The target is a bacterial polyketide cyclase/dehydrase. Its binding site spans helices and strands bearing hydrophobic side chains, with an acidic loop alongside.

Target sequence: MYPFDISHPIKGKASVEINKPVDEVFRFVGEHFFDNYPKWALEVSEFNLLTGKQVFVGAKAKQIRQDQDEKVESVFEVSEFEPPQKVTLKAVDASFRNTYRFSAKAGQDVTELEYSFEILELEPFMWPFEHSIRTAIEEGAEHTVENIKNLMDEELDCQRLTDRAI

The binder is a nanobody with this starting sequence: QLQLVESGGGLVQPGGSLRLSCEASGSNFRIDSNAWYRQAPGKQRELVAWILREGTTDYADSVKGRFTISRDNAKNTVYLQMNSLRPEDTAIYYCAAWTPSGQYGKVHWGKGTPVTVSS

Co-folded model of the target and the binder:
Amino acid sequence: MYPFDISHPIKGKASVEINKPVDEVFRFVGEHFFDNYPKWALEVSEFNLLTGKQVFVGAKAKQIRQDQDEKVESVFEVSEFEPPQKVTLKAVDASFRNTYRFSAKAGQDVTELEYSFEILELEPFMWPFEHSIRTAIEEGAEHTVENIKNLMDEELDCQRLTDRAI
Amino acid sequence: QLQLVESGGGLVQPGGSLRLSCEASGSNFRIDSNAWYRQAPGKQRELVAWILREGTTDYADSVKGRFTISRDNAKNTVYLQMNSLRPEDTAIYYCAAWTPSGQYGKVHWGKGTPVTVSS
């Protein structure tokens, strides 16, 4: 029996190691987020900056994602910006956010990138699907970090990017 | 895209009944869950009832035994039968649909239909 009226947050995350220093990864993903986001978020068909290219707390952008036969419009806002460790984006009109976390490894020659996607409140009529939703956002997180890793490696095969980054 | 249109609201006396309808229209949509919400003036939106594609239902405690949610898949319409209405049921009633597309799906909202229960 599903609890009625209880908030039901869900989080999915994934990590990858990128063979680049943390400042370089943060510059690509965090500082230049508005330039680079559509390069790893392959479902994004339109991306419009609302506050310009600079990333700062309160900066906003609008995206349209192609999702099968449906276009989904959303606006997101930078809610945390802590160079070189963290950048967080929140949805303006929905209850979810995305966090990118960066830590140096191996004498700062390697970066661990962690991406998390959080649904802050799951509406009760979606609770029966919680397991499927959790699986989907975890897979999206894995694709996101894999796509960023492949971009940062800039190797011989750009075809390895996956279509389901979140 | 998917559009939800509510109807059937209006003014009714305490103890009366109303049947709300929510018709879904659009191309290439699949709805796995439907819900009715309501919002009274000055209050937060609250869940009233929901129904899954396979027919499972649930209700807020405040409406159990008085309200019934149902679905007609042939008409792409979900209903809320409201019996034994009380002044406390006065609100704008919104239908919602969840489609399982994309990242974690999308919630679609209707524009609302007002219900007033008053003498």

Numbering runs sequentially along each chain, and residues belong to the binder unless assigned to the target. Each candidate is compared with its parent, the best design so far. All structures and effects come from computation on the interface, not from experiment.

What does A96T/W98R in CDR3 do to the starting design?

Prediction: The modelled interface deteriorates. In the parent, Ala96 touches target Phe125, and Trp98 lies against target Phe125, Met126, Phe129 and Ile133. The candidate cannot be placed reliably, but a charged arginine plausibly suits this oily patch poorly.

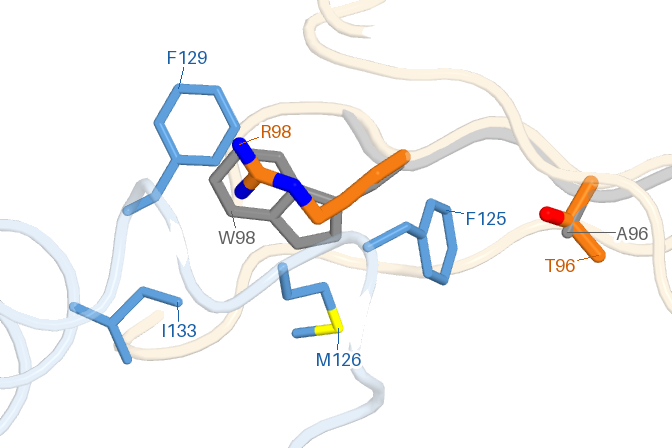
A96T/W98R near target Phe125, Met126, Phe129 and Ile133, with old side chains gray, new ones orange and target residues blue. The close-ups each come from a single predicted structure, whose polar contacts are dashed; a bond that most other predictions lack is treated as absent in the text.

How does D32Y/V107Y, in CDR1 and CDR3, fare?

Prediction: It is expected to reduce affinity. Asp32 rests on target Phe129 and Val107 on target Phe125. Tyrosines may be too bulky here, though their positions are uncertain.

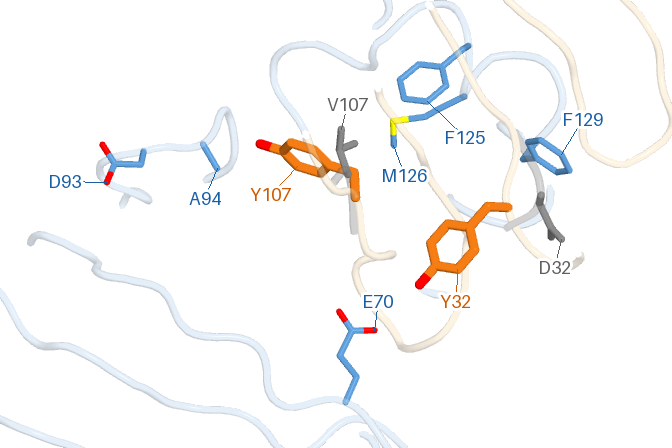
D32Y/V107Y with target Glu70, Phe125, Met126 and Phe129.

What follows from A35R in CDR1?

Prediction: Predicted binding is weaker. The methyl group of Ala35 meets target Phe125. No dependable arrangement emerges for arginine, whose length and charge probably fit badly there.

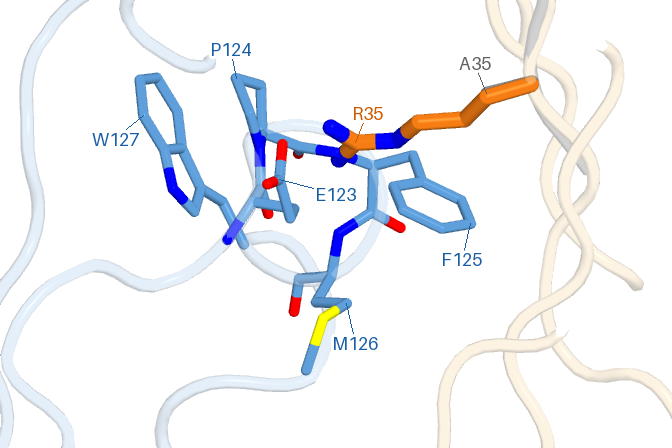
A35R with target Glu123, Pro124 and Phe125.

What about D32Y alone?

Prediction: This mutation is predicted to diminish binding. Asp32 contacts target Phe129, but where the tyrosine settles is unclear. D32Y could thus account for the earlier pair's loss, leaving the effect of V107Y unknown.

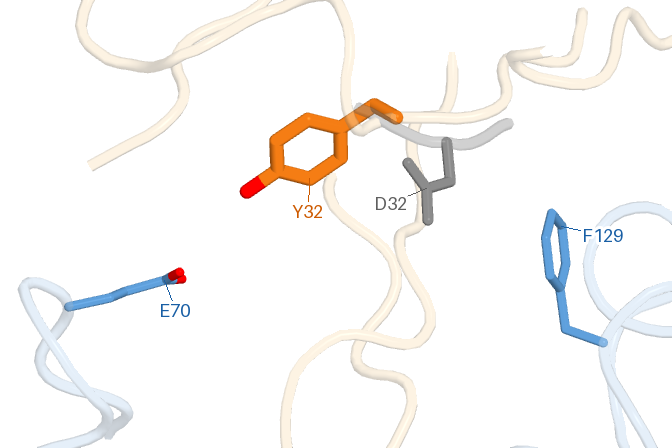
D32Y with target Glu70 and Phe129.

What happens with N34F/A96W, in CDR1 and CDR3?

Prediction: The modelled interface deteriorates. Asn34 only grazes target Phe125, while Ala96 sits against it. Two large rings may crowd that residue, although no trustworthy model shows this.

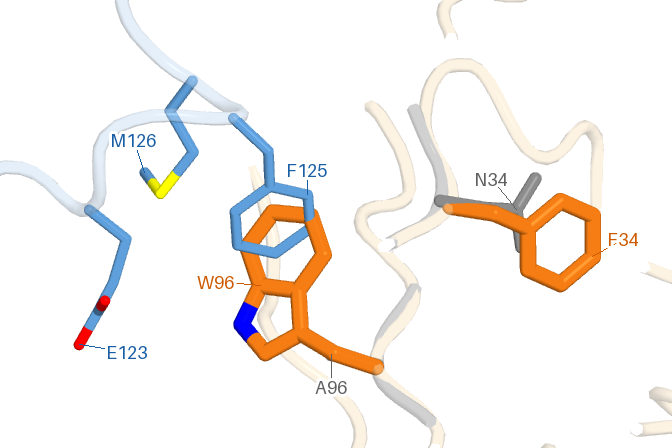
N34F/A96W with target Glu123, Phe125 and Met126.

How does W98L in CDR3 compare with the parent?

Prediction: Predicted binding is about unchanged, and the parent stays. Leucine may partly replace the hydrophobic contact of Trp98 with target Phe125, Met126, Phe129 and Ile133, but its placement is unresolved.

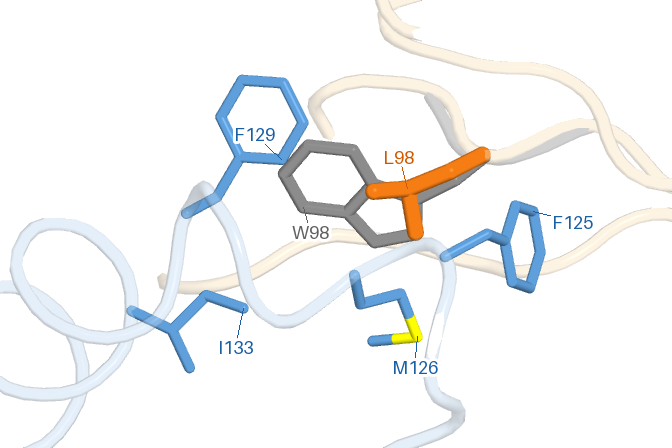
W98L with target Phe125, Met126, Phe129 and Ile133.

What is the effect of Y59F, which removes a hydroxyl from CDR2?

Prediction: Expected affinity is much the same, and the mutation is not kept. Tyr59 has no consistent contact with the target, which may explain this, though the candidate's binding geometry is uncertain.

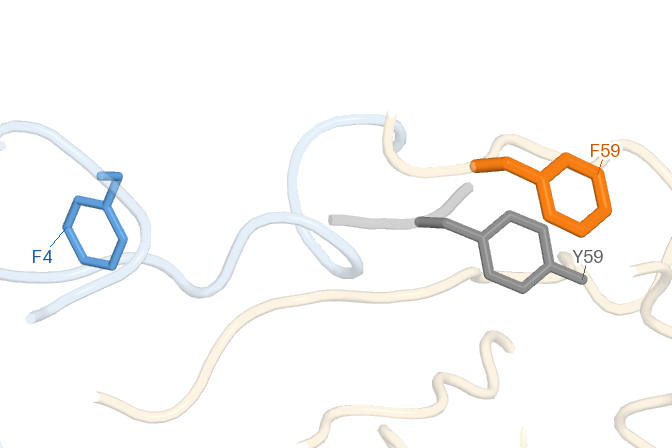
Y59F with target Phe4.

How does D58W/W98V, in CDR2 and CDR3, turn out?

Prediction: The pair is expected to reduce affinity. Asp58 has no regular partner, whereas Trp98 covers the patch around target Phe129. Valine may be too short where leucine suffices, but the candidate has no reliable placement and D58W could also be responsible.

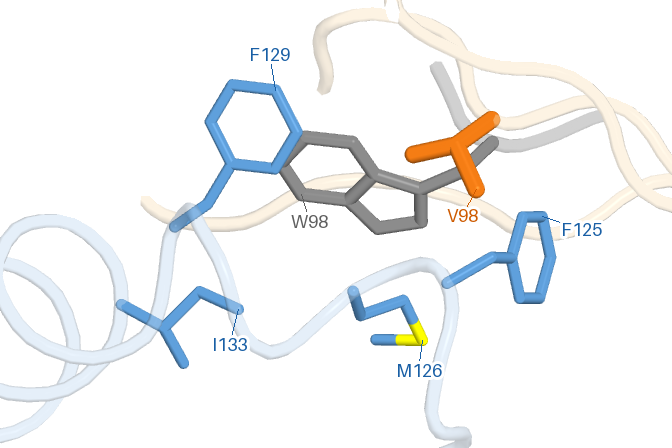
W98V with target Phe125, Met126, Phe129 and Ile133.

What does Q103H in CDR3 do?

Prediction: The modelled interface improves, and this candidate becomes the parent. Gln103 only brushes the target, whereas His103 hydrogen-bonds to target Ser74 and leans on target Phe96. A polar ring seems to suit this mixed strand surface. The binder also shifts: Ser33 and Ala35 leave target Phe125 for target Ser132 and Phe129, respectively, and Asp32 leaves target Phe129.

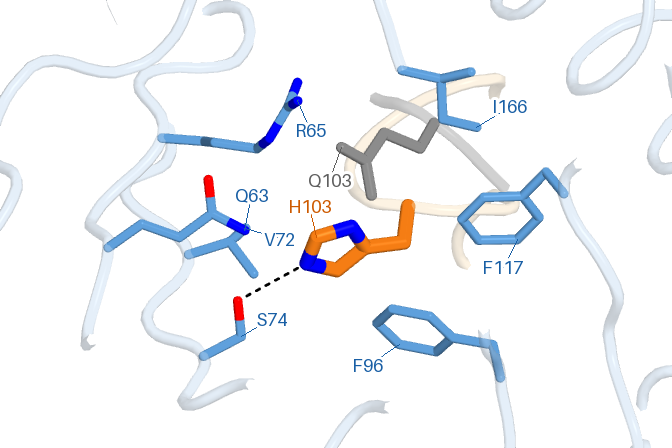
Q103H with target Gln63, Arg65, Ser74, Phe96 and Phe117.

What comes of I31V/P100R/H103E, in CDR1 and CDR3?

Prediction: Predicted binding is stronger, and all three mutations carry forward. Glu103 keeps the contacts with target Ser74 and Phe96, reaches target Phe117, and adds a hydrogen bond to target Gln63 and a salt bridge to target Arg65. Pro100's backbone hydrogen bond to target Arg164 gives way to one from Arg100 to the backbone of target Ala136. Position 31 makes no lasting contact either way, so the CDR3 changes are the likelier cause.

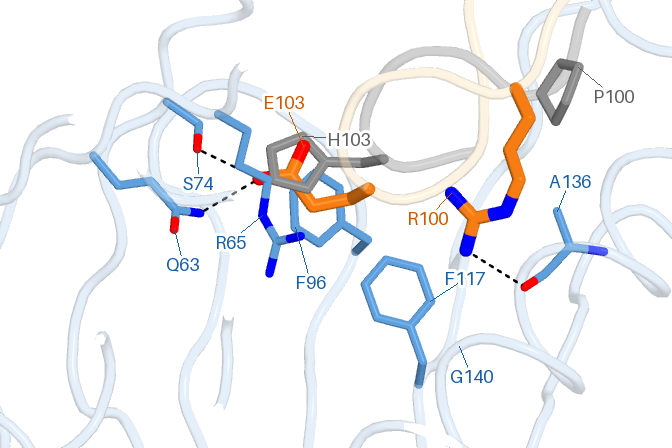
P100R/H103E with target Gln63, Arg65, Ser74, Phe96 and Ala136.

How does this parent respond to D32F in CDR1?

Prediction: The mutation is predicted to diminish binding sharply. Asp32 now only skims target Ser132, and phenylalanine cannot be located with confidence. So light a contact does not explain the loss, but both aromatics tried here fare poorly.

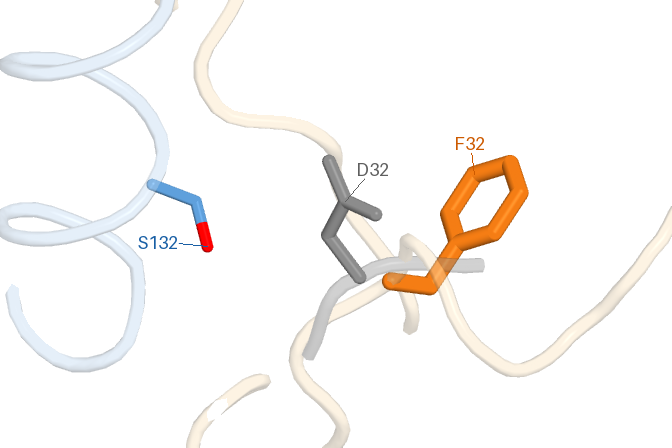
D32F with target Ser132.

What if R100P/E103H restores the previous CDR3 while Val31 stays?

Prediction: The modelled interface deteriorates. His103 still bonds to target Ser74 but lacks glutamate's salt bridge to target Arg65 and hydrogen bond to target Gln63, and Pro100 loses touch with target Ala136. This supports Arg100 and Glu103 as a pair without separating them.

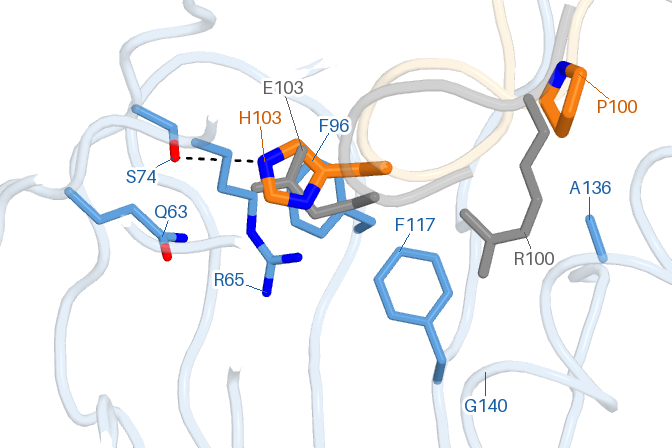
R100P/E103H with target Gln63, Arg65, Ser74 and Ala136.

Where does W98Q in CDR3 lead?

Prediction: Predicted binding is far weaker. Trp98 now lies across target Phe129, Ser132, Ile133 and Ala136. The candidate's geometry is unsettled, but since leucine is tolerated in the starting design, polar glutamine probably removes needed hydrophobic contact.

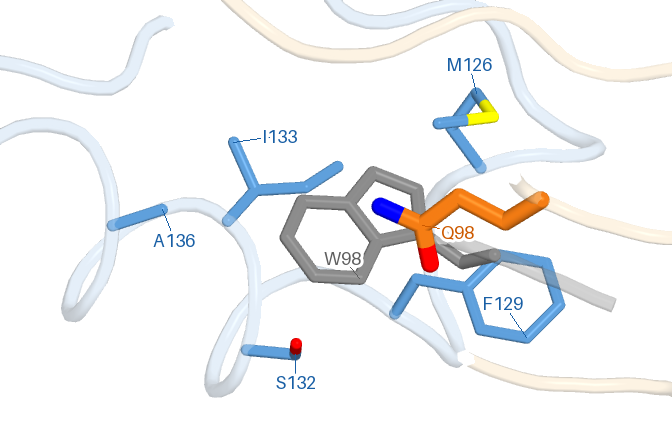
W98Q with target Phe129, Ser132, Ile133 and Ala136.

How does F29V/Y104I, in CDR1 and CDR3, fare?

Prediction: It is expected to enhance affinity greatly and becomes the parent. Phe29 hardly reaches target Gln68, whereas Val29 rests on target Glu70. Ile104 keeps tyrosine's contacts with target Phe96, Phe117, Ile119 and Met126, dropping target Ile133. Asp32 and Thr99 gain hydrogen bonds to target Ser132 and Glu70, respectively, although Glu103 and Lys106 lose their salt bridges. Smaller side chains may let the loops seat better, but neither mutation can be credited alone.

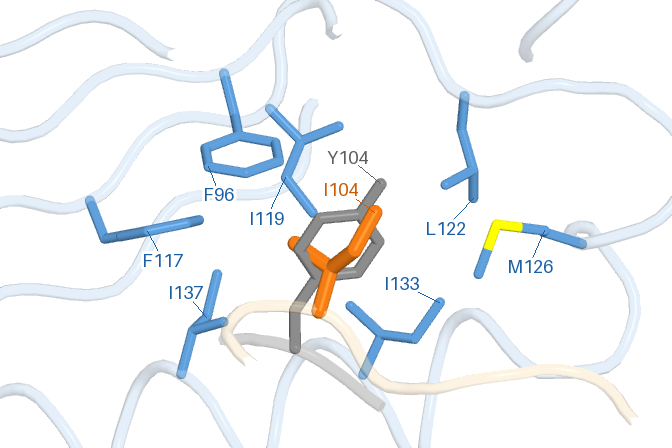
Y104I with target Phe96, Phe117, Ile119, Met126 and Ile133.

What does V29F/I104W do at the same positions?

Prediction: The modelled interface deteriorates severely. Phe29 contacts target Gln68 where valine meets target Glu70, and Trp104 reaches target Leu122 and Ile133 but gives up target Phe96. Hydrogen bonds from Asp32 to target Ser132, and from Thr99 and His108 to target Glu70, disappear. Bulk at one or both positions apparently disturbs neighbouring contacts.

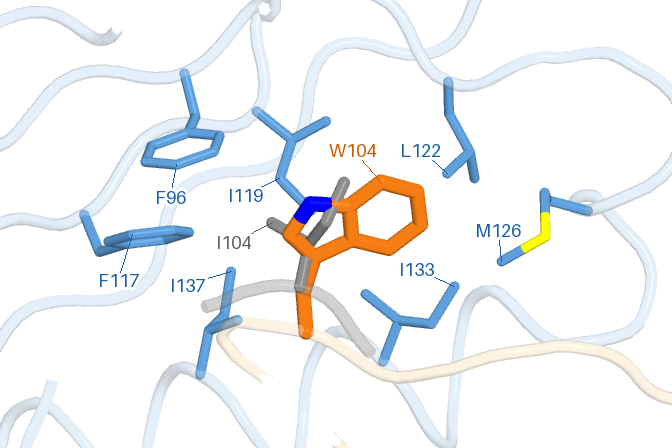
I104W with target Phe96, Phe117, Ile119, Leu122 and Ile133.

What results from E103Q/G105F in CDR3?

Prediction: The pair is expected to reduce affinity greatly. Glu103's contacts with target Gln63, Arg65, Phe96 and Phe117 shrink to a backbone hydrogen bond from Gln103 to that arginine. Gly105 scarcely meets target Met126, while Phe105 presses on target Ala136. The binder shifts, returning Ser33 and Ala35 to target Phe125. The lost charge, the added bulk or both may be responsible.

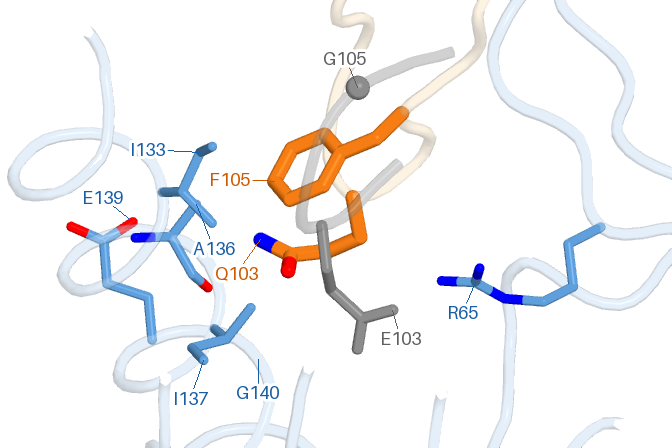
E103Q/G105F with target Arg65, Ile133, Ala136 and Ile137.

What happens with T57S/S101A, in CDR2 and CDR3?

Prediction: The pair is predicted to boost binding and is kept. Position 57 has no persistent target contact before or after. Ala101 stays against target Glu70 without serine's hydrogen bond. Val29 gains contact with target Gln68 and Trp98 with target Ala136, while Asn28 and Asp32 lose hydrogen bonds. These exchanges do not clearly explain the gain.

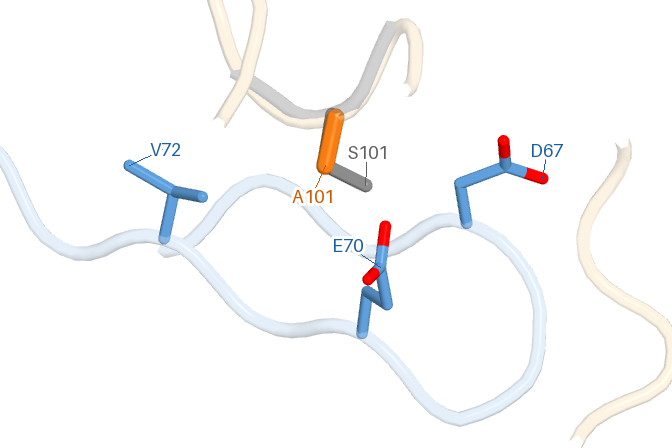
S101A with target Asp67, Glu70 and Val72.

The best design overall carries F29V/I31V/T57S/P100R/S101A/Q103E/Y104I, and its predicted binding is far stronger than the starting design's, with a confidently modelled interface.

Final sequence: QLQLVESGGGLVQPGGSLRLSCEASGSNVRVDSNAWYRQAPGKQRELVAWILREGTSDYADSVKGRFTISRDNAKNTVYLQMNSLRPEDTAIYYCAAWTRAGEIGKVHWGKGTPVTVSS

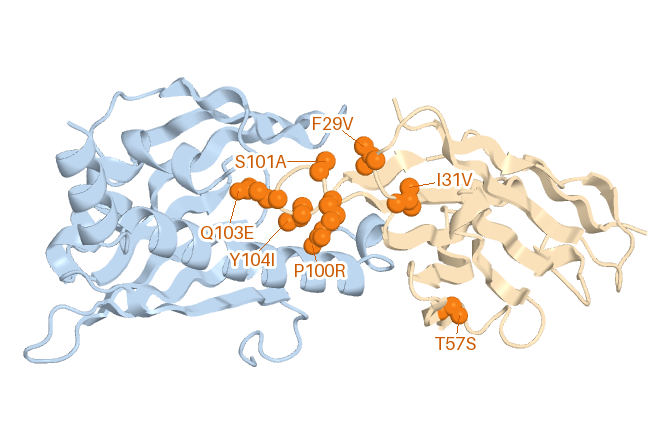
The final complex, with the target pale blue, the binder pale orange and side chains that differ from the start as orange spheres.

The predictions favor a binder whose CDR3 carries much of the interface. Position 98 calls for a sizeable hydrophobic side chain, here tryptophan, against target Phe129, Ile133 and Ala136. Isoleucine at 104 fits among target Phe96, Phe117, Ile119 and Met126, and is favored together with valine at 29. Glu103 and Arg100 are also favored jointly, and in the final model they form salt bridges with target Arg65 and Glu139, respectively.

Around this core, Thr99 and His108 hydrogen-bond to target Glu70, with a small Ala101 beside it, while Ala35, Trp50, Val107 and Trp109 cover the hydrophobic stretch from target Phe125 to Phe129. The predictions disfavor glutamine at 98, arginine at 35 and aromatics at 32. Large rings at 29, 34, 96, 104 and 105 also look unfavorable, though that evidence comes only from combined mutations.